This page follows a small designed protein, the binder, as it is altered against one target, the delta subunit of a bacterial ATP synthase. In the whole enzyme, this subunit helps hold the catalytic head to the stalk that anchors it. No protein described here has been made or tested in a laboratory: the structures are computed, and so is every statement about binding.

The target, in the stretch modelled here, reads: MYNLKDRIVVKRYAEAFWGYAKNTIGPEGCLKDLRNLRAIMRDNPEFKQFLDNLDMTYSEKSNFIDKVLGGDFSKEIKQFLKLLLEKERVDKLTDIIEYLRVIYSHEGEAEVLLKTSYALDVDLIKKIEVGLEHKFKKKFRFYIDLDGSLLGGVQVIIGNTVIDGSIRRRLDELKEKLKLIRIN

The starting binder, which is the first template, reads: MSLLKVYLNLDTGEVEQYSGEPPDREEAIVASIILLALFMPKVEKKEEEGEGDEDEDEELFEKIIENFGKLFGMSPEELKKLYEEFVSN

Computed backbone of the complex, before any changes:
């Protein structure tokens, strides 16, 4: 159901998150959290279903957020999710994420994350970026993350998010623990 | 489309995709171009000094092309043409 009141509520919470978080983790940090959260919710519908579960306490849902997102997400996005729990606005979460993506993401841009064990030549990265823009008629934004564990390799990540199996594994582990807890 | 996550070991030519979904064709091409463009300056520096084994470097390049072809369902000739076209500009 779409209506004007729902749009006003979505906008207010979205702008509150943005104003809160951009001053600590920056616009790019906000967008990273939102991309990752969007992917989790798309690939793991149980995530939002758990938060919507009326038989779970606030404390249980708060611990769920902390455990599933862990250190891969900022404290700001985790605190925002807990605020939505307190205000009973989790039903608006998808709309809030899409609002922020539409307003603040660079529309028409592709995002590329490069994880590498060594420093990359900035001029080479710029040349690649320009060449890709010319070939595909769209802008590519490159983010570079030094990761010594890659042992002489490079990892390219294209799309909205970096999601690894550790998040899915943590989600699966919590689902198993919930099966051991009697739920009405 | 969804997330594409591809690793290339620049010393061995080993390639691994960490997402369970096949990428769309554009994502596959973009990833291949990026990784090949990062690989070739390393090879070219060795050849300029005359210290590298030119046959070994060419073999490694062909291995990388073959691995991308298997991973993304693209012919080696197609990948080579795309890369050569990209670097000629």
């Amino acid at each position: 159901m779409y209506n004007l009141k729902d749009r006003i509520v979505v906008k207010r919470y979205a702008e509150a998150f943005w104003g809160y978080a951009k001053n600590t983790i920056g616009p790019e940090g906000c967008l990273k959290d939102l991309r990752n959260l969007r992917a989790i919710m798309r690939d793991n519908p149980e995530f939002k279903q758990f938060l919507d579960n009326l038989d779970m306490t606030y404390s249980e849902k708060s611990n769920f957020i902390d455990k599933v997102l862990g250190g891969d997400f900022s404290k700001e996005i985790k605190q925002f999710l807990k605020l939505l729990l307190e205000k009973e606005r989790v039903d608006k979460l998808t709309d809030i994420i899409e609002y922020l993506r539409v307003i603040y993401s660079h529309e028409g841009e592709a995002e590329v994350l490069l994880k590498t064990s060594y420093a990359l030549d900035v001029d080479l990265i710029k040349k690649i970026e320009v060449g890709l823009e010319h070939k595909f008629k769209k802008k590519f934004r490159f983010y570079i993350d030094l990761d010594g564990s890659l042992l002489g390799g490079v990892q390219v990540i294209i799309g909205n998010t970096v999601i690894d199996g550790s998040i899915r594994r943590r989600l699966d582990e919590l689902k198993e623990k919930l099966k051991l807890i009697r739920i009405n | 489309m969804s997330l594409l996550k591809v690793y290339l070991n620049l010393d061995t030519g080993e390639v691994e995709q960490y997402s369970g979904e096949p990428p769309d064709r554009e994502e596959a091409i973009v990833a291949s171009i990026i990784l090949l463009a990062l690989f070739m300056p390393k090879v070219e520096k060795k050849e300029e000094e005359g210290e590298g084994d030119e046959d070994e470097d060419e073999e490694l390049f062909e291995k990388i092309i073959e691995n991308f072809g298997k991973l993304f369902g693209m012919s080696p000739e197609e990948l080579k043409k795309l890369y050569e076209e990209f670097v000629s500009n």

How does the starting design sit on the target? It is predicted to use two main elements. Its first strand, around Leu4, Val6 and Leu8, pairs backbone to backbone with the target strand that runs through Val154, Val156 and Ile158. Beside it, the binder's first helix lays Val30, Ile34, Leu35 and Leu38 over a greasy surface that includes the target's Val112, Leu124, Ile128, Leu132, Phe136 and Phe142. Phe86, on the binder's third helix, adds an aromatic contact near Ile128 and Leu132. Charges sit at the rim: the binder's Glu26 pairs with the target's Lys138, and its Glu85 with Lys135.

Each candidate below is compared with the current template, and replaces it only if it is predicted to bind better.

Candidate 1: positions 9 and 29

Does mutating asparagine 9 to leucine, together with isoleucine 29 to valine, reduce the binder's affinity for the target?

Prediction: Yes, it reduces it, and by a large margin, so the template stays as it is. In the template, Asn9 sits on the first strand with only light contact to the target's Leu151, Gly152 and Gly153, while Ile29, on the first helix, rests against Phe136. With both mutations, the model no longer settles on a bound arrangement it trusts. The old contacts are too modest to explain so large a drop, and the pair cannot be separated.

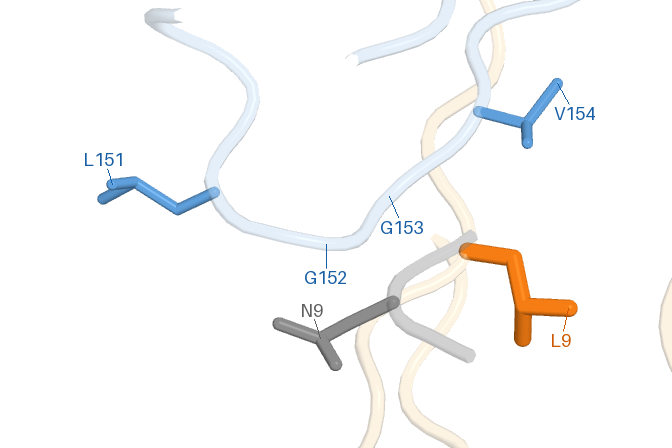
Close-up of asparagine 9 to leucine laid onto the earlier pose, near the target's Leu151, Gly152, Gly153 and Val154, with the old side chain gray, the new one orange and the target blue. Each close-up shows one of several predicted models, with close polar atoms joined by dashes; the discussion ignores those that don't recur across predictions.

Candidate 2: positions 7 and 34

Would you keep the variant with tyrosine 7 to tryptophan and isoleucine 34 to phenylalanine, or drop it?

Prediction: Drop it; binding is expected to suffer badly. In the template, Tyr7 on the strand packs against the target's Leu150 and Gly153, and its side chain hydrogen-bonds to the backbone of Leu150. Ile34, on the first helix, is surrounded by Val112, Leu132, Phe142 and Val156. The variant gives no dependable bound pose. Both new side chains are larger, so crowding is a plausible cause, though the result does not say at which position.

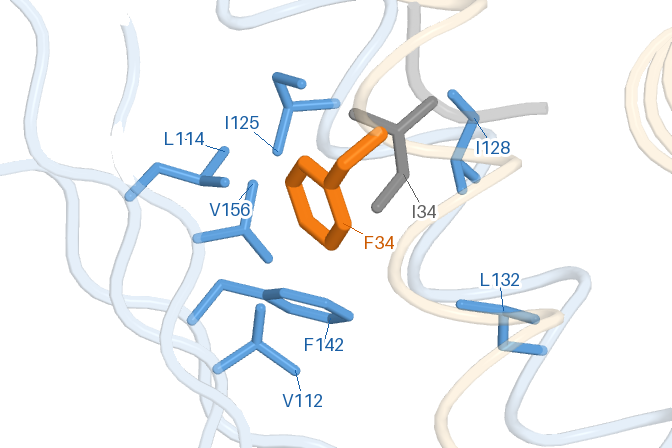
Close-up of isoleucine 34 to phenylalanine, with the target's Val112, Leu132, Phe142 and Val156 among the residues drawn.

Candidate 3: positions 3 and 6

Could you kindly advise me whether leucine 3 to isoleucine, made along with valine 6 to isoleucine, weakens or strengthens the grip of this binder on the target?

Prediction: Weakens it, clearly though not drastically; the template is unchanged. Leu3 lies in the loop just before the strand and packs on the target's Ile157. As isoleucine, it turns to Ala39 and Asn160 instead. Position 6 keeps its backbone hydrogen bond with Val156. The loss of the greasy contact with Ile157 may be part of the cost, but the mutations were made together.

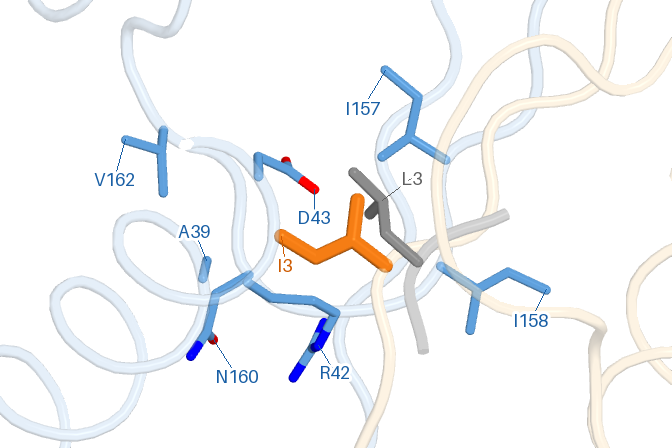
Close-up of leucine 3 to isoleucine, with the target's Ala39, Ile157 and Asn160 among the residues drawn.

Candidate 4: positions 7 and 18

Answer with up, down, or flat: how does the variant with tyrosine 7 to phenylalanine and tyrosine 18 to methionine affect binding?

Prediction: Flat, so the template is kept. Phenylalanine 7 loses the hydrogen bond to the backbone of Leu150, yet still packs on Leu150 and Gly153 and now reaches Val154 and Gln155 as well. Tyr18, in a loop, packs on Gln155, and methionine there makes only slight contact. The added packing at position 7 may make up for the lost hydrogen bond.

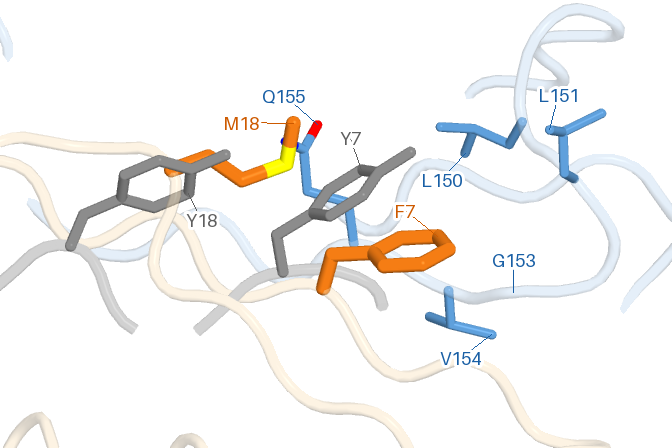
Close-up of tyrosine 7 to phenylalanine and tyrosine 18 to methionine, with the target's Leu150, Leu151, Gly153, Val154 and Gln155.

Candidate 5: positions 1 and 42

Might the variant with methionine 1 to serine and lysine 42 to phenylalanine be expected to bind the target more poorly?

Prediction: No; it should bind better, and it becomes the new template. Residue 1 is in the loop at the start of the chain and residue 42 is on the first helix. Neither has a lasting contact with the target before or after the change. The contacts therefore do not explain the gain, and nothing shows which mutation matters.

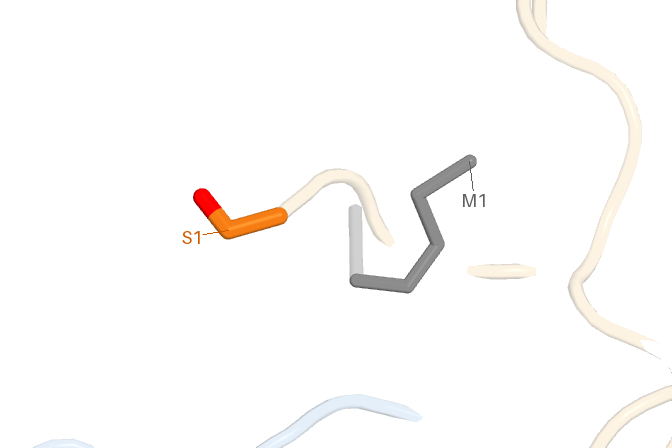
Close-up of methionine 1 to serine, the old binder laid onto the new pose, with no target residue close enough to be drawn.

Candidate 6: positions 34 and 35

Does mutating isoleucine 34 to phenylalanine, with leucine 35 to lysine, reduce the binder's affinity for the target?

Prediction: Yes, severely, and the template from Candidate 5 stands. Ile34 fills the space among the target's Val112, Leu132, Phe142 and Val156, and its helix neighbor Leu35 packs on Val154 and Val156. With both replaced, no trustworthy bound pose emerges. Lysine puts a positive charge where the target offers greasy valines, a likely problem, but phenylalanine 34 may contribute too.

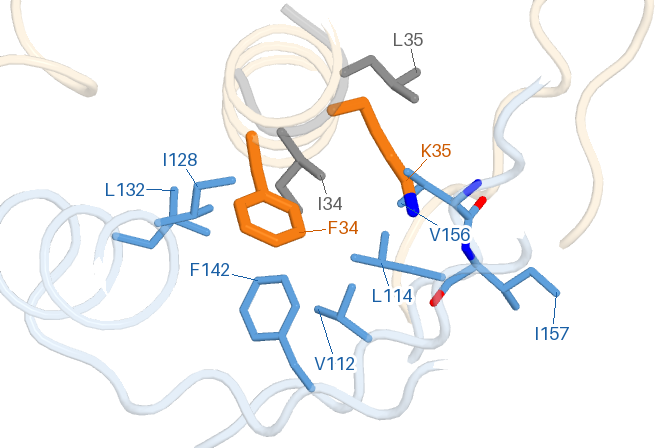
Close-up of isoleucine 34 to phenylalanine and leucine 35 to lysine laid onto the earlier pose, with the target's Val112, Leu132, Phe142 and Val156 among the residues drawn.

Candidate 7: positions 35 and 85

Would you keep the variant with leucine 35 to alanine and glutamate 85 to aspartate, or drop it?

Prediction: Drop it; binding is expected to fall sharply. Aspartate 85, on the third helix, keeps the salt bridge with the target's Lys135. Alanine 35 no longer touches Val154 and Val156 and rests on Ile163 instead. The whole pose shifts: Leu4 trades its backbone pairing with Ile158 for pairing with Asn160 and Val162, and Leu3 and Lys5 leave Ile157. Alanine is probably too small to hold the helix in its former place.

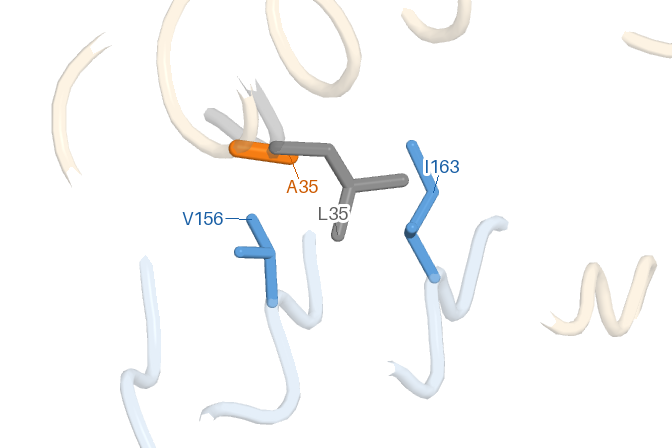
Close-up of leucine 35 to alanine, the old binder laid onto the new pose, with the target's Val156 and Ile163.

Candidate 8: positions 24 and 41

Could you kindly advise me whether aspartate 24 to serine, combined with proline 41 to glycine, weakens or strengthens the grip of this binder on the target?

Prediction: Strengthens it, and this variant becomes the template. Residue 24 is in a loop away from the target before and after. Pro41, on the first helix, packs on the target's Leu124, and glycine, having no side chain to offer, hardly meets it. Meanwhile Leu38 gains a contact with Leu114. That gain may help, but the contacts do not settle which mutation deserves the credit.

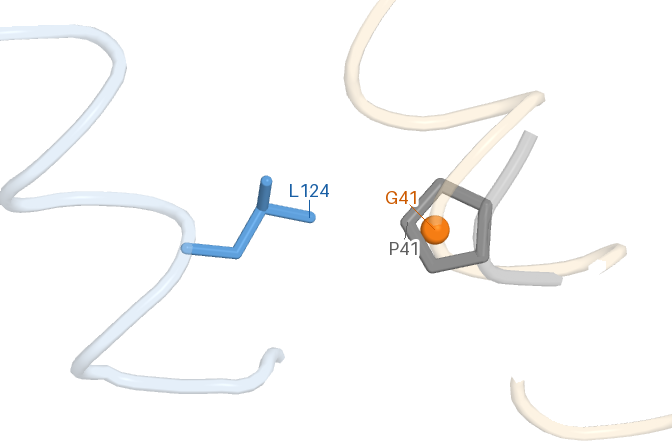
Close-up of proline 41 to glycine, with the target's Leu124.

Candidate 9: positions 6 and 38

Answer with up, down, or flat: how does the variant with valine 6 to tyrosine and leucine 38 to methionine affect binding?

Prediction: Down, plainly, so the template remains. Tyrosine 6 keeps the backbone hydrogen bond with Val156. In the template, Leu38 packs on the target's Leu114, Leu124 and Ile128; methionine keeps Leu114, moves to Leu120 and Val154, and its backbone hydrogen-bonds to Tyr118. Elsewhere, Tyr7 leaves Leu150, Val30 leaves Ile158 and Ile33 leaves Lys135. These scattered losses may outweigh the new contacts, whichever mutation causes them.

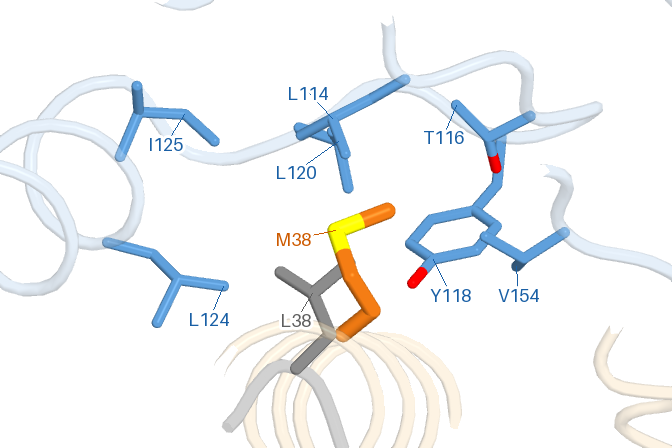
Close-up of leucine 38 to methionine, with the target's Leu114, Tyr118, Leu120, Leu124 and Val154 among the residues drawn.

Candidate 10: positions 5 and 27

Might the variant with lysine 5 to arginine and glutamate 27 to methionine be expected to bind the target more poorly?

Prediction: No; binding should be similar, and the template is not replaced. Lys5, on the strand, packs on the target's Ile157, and arginine does the same while also reaching Gln155. Glu27, on the first helix, only grazes Ile158 and Asn160, whereas methionine packs on Ile158. Arginine keeps the positive charge, which may be why position 5 accepts it.

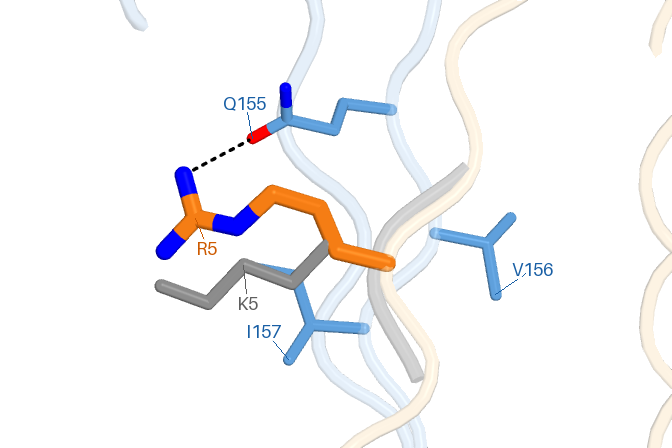
Close-up of lysine 5 to arginine, with the target's Gln155, Val156 and Ile157.

Candidate 11: positions 3 and 5

Does mutating leucine 3 to methionine, along with lysine 5 to leucine, reduce the binder's affinity for the target?

Prediction: Yes, it reduces it, by a clear but not extreme amount, and the template holds. Both residues pack on the target's Ile157 before the change, and both still do afterward. The listed contacts thus give no reason for the loss. Leucine 5 does remove a positive charge, but whether that matters here is uncertain.

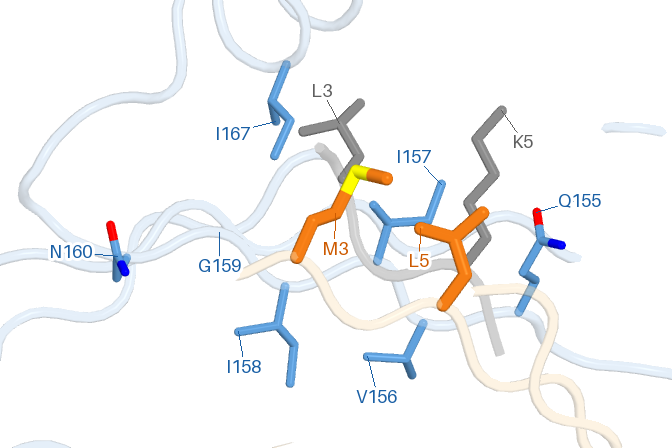
Close-up of leucine 3 to methionine and lysine 5 to leucine, with the target's Gln155, Ile157, Ile158 and Asn160 among the residues drawn.

Candidate 12: positions 1 and 38

Would you keep the variant with serine 1 to asparagine and leucine 38 to phenylalanine, or drop it?

Prediction: Drop it; a large loss of binding is expected. Residue 1 touches nothing on the target in either version. Phenylalanine 38 keeps Leu114 but gives up Leu124 and Ile128 for Leu120, Ile125 and Val154, and Ile33 loses its contact with Lys135. The bulkier aromatic ring probably fits this part of the surface less well than leucine.

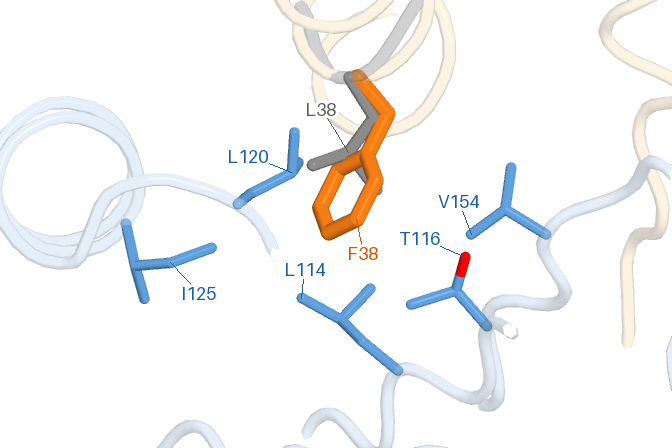
Close-up of leucine 38 to phenylalanine, the old binder laid onto the new pose, with the target's Leu114, Leu120, Ile125 and Val154 among the residues drawn.

Candidate 13: positions 27 and 88

Could you kindly advise me whether glutamate 27 to methionine, paired with serine 88 to asparagine, weakens or strengthens the grip of this binder on the target?

Prediction: Neither; the grip is essentially unchanged, and so is the template. Methionine 27 packs on the target's Ile158, which Glu27 only brushes. Residue 88, near the end of the third helix, has no lasting contact either way. The extra greasy contact at position 27 seems to add little, perhaps because it lies at the edge of the interface.

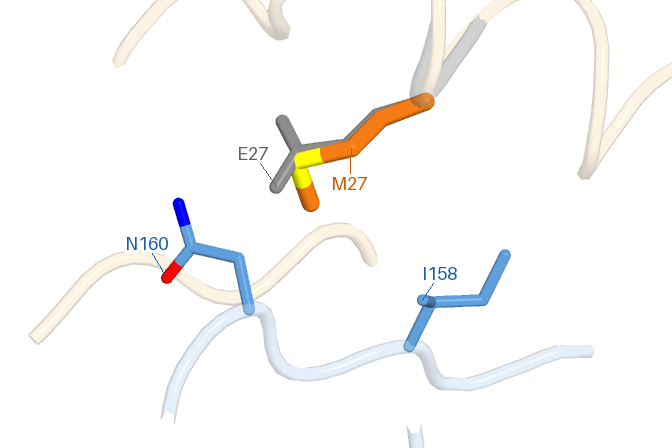
Close-up of glutamate 27 to methionine, the old binder laid onto the new pose, with the target's Ile158 and Asn160.

Candidate 14: positions 7 and 30

Answer with up, down, or flat: how does the variant with tyrosine 7 to serine and valine 30 to serine affect binding?

Prediction: Down, clearly, leaving the template in place. Tyr7 packs on the target's Leu150 and Gly153 and its side chain hydrogen-bonds to the backbone of Leu151; serine packs on Gln155 instead. Val30 sits on the helix against Leu132, Phe136, Phe140 and Ile158, where serine makes only faint contact. Ile33 gains Leu132. Small, polar serine likely covers these greasy surfaces poorly, though the share of each position is unknown.

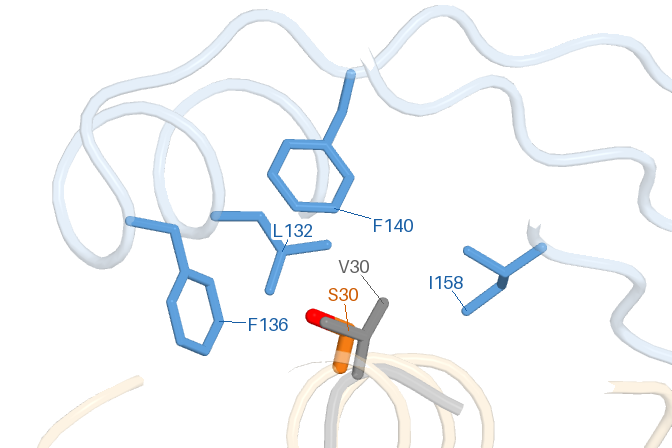
Close-up of valine 30 to serine, with the target's Leu132, Phe136, Phe140 and Ile158.

Candidate 15: positions 8 and 86

Might the variant with leucine 8 to tryptophan and phenylalanine 86 to leucine be expected to bind the target more poorly?

Prediction: Yes, much poorer binding is expected, and the template is kept. Leu8 pairs backbone to backbone with the target's Val154; tryptophan packs on Val154 without that pairing. Phe86 rests on Ile128, Gly131 and Leu132, while leucine has only a slight contact with Lys127. The pose shifts, and Leu10 loses its backbone bond with Gly152. Losing both strand pairing and the aromatic contact may explain the drop, but the two effects cannot be divided.

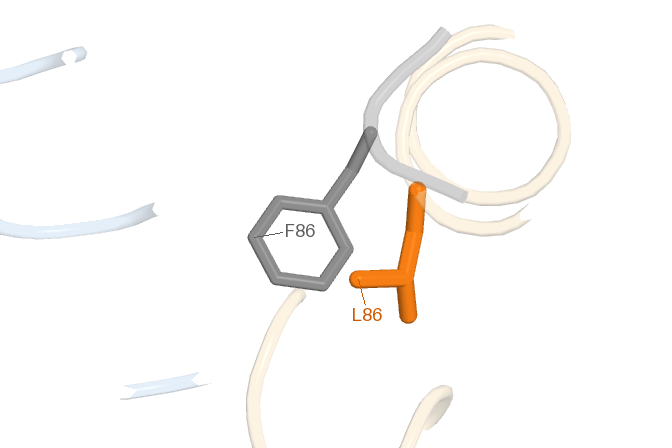
Close-up of phenylalanine 86 to leucine, the old binder laid onto the new pose, with no target residue close enough to be drawn.

Which design comes out best?

Prediction: The template from Candidate 8, expected to bind far better than the starting design. It carries methionine 1 to serine, lysine 42 to phenylalanine, aspartate 24 to serine and proline 41 to glycine, and its modelled interface is confident.

The best design reads: SSLLKVYLNLDTGEVEQYSGEPPSREEAIVASIILLALFMGFVEKKEEEGEGDEDEDEELFEKIIENFGKLFGMSPEELKKLYEEFVSN

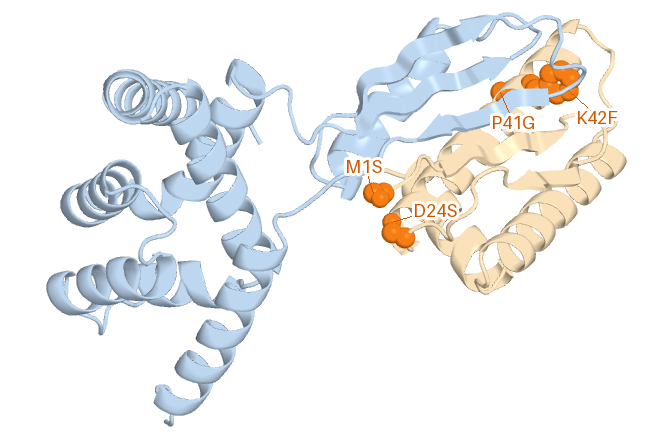
The whole final complex, target pale blue and binder pale orange, with the side chains that differ from the start shown as orange spheres.

What does this target want from a binder?

Prediction: The models favor a strand that pairs with the target's edge at Val154, Val156 and Ile158, beside a helix with a well-fitted greasy face. On that helix, Ile34 and Leu35 appear most sensitive. Both variants with phenylalanine 34 fail badly, as do both with lysine or alanine at 35, although each carried a second mutation. Leucine is the best choice seen at 38: methionine and, more severely, phenylalanine appear in losing pairs. Val30 and Phe86 are best left greasy, and aromatic in the case of Phe86, with the same caution about paired changes.

On the strand, position 7 accepts tyrosine or phenylalanine, while tryptophan and serine occur in losing pairs. Leucine is favored at position 3, facing Ile157. Position 5 tolerates lysine or arginine; leucine there is doubtful. Position 27, at the edge, takes glutamate or methionine with little effect. Glu26 offers a negative charge to Lys138 and was never varied, so its worth is untested even in the models.

What should be avoided? Chiefly oversized, undersized or charged side chains in the greasy core, and changes that disturb the strand pairing. The gains came from pairs of mutations at positions with little or no target contact, so residues outside the interface deserve attention too, even when the contacts cannot say why.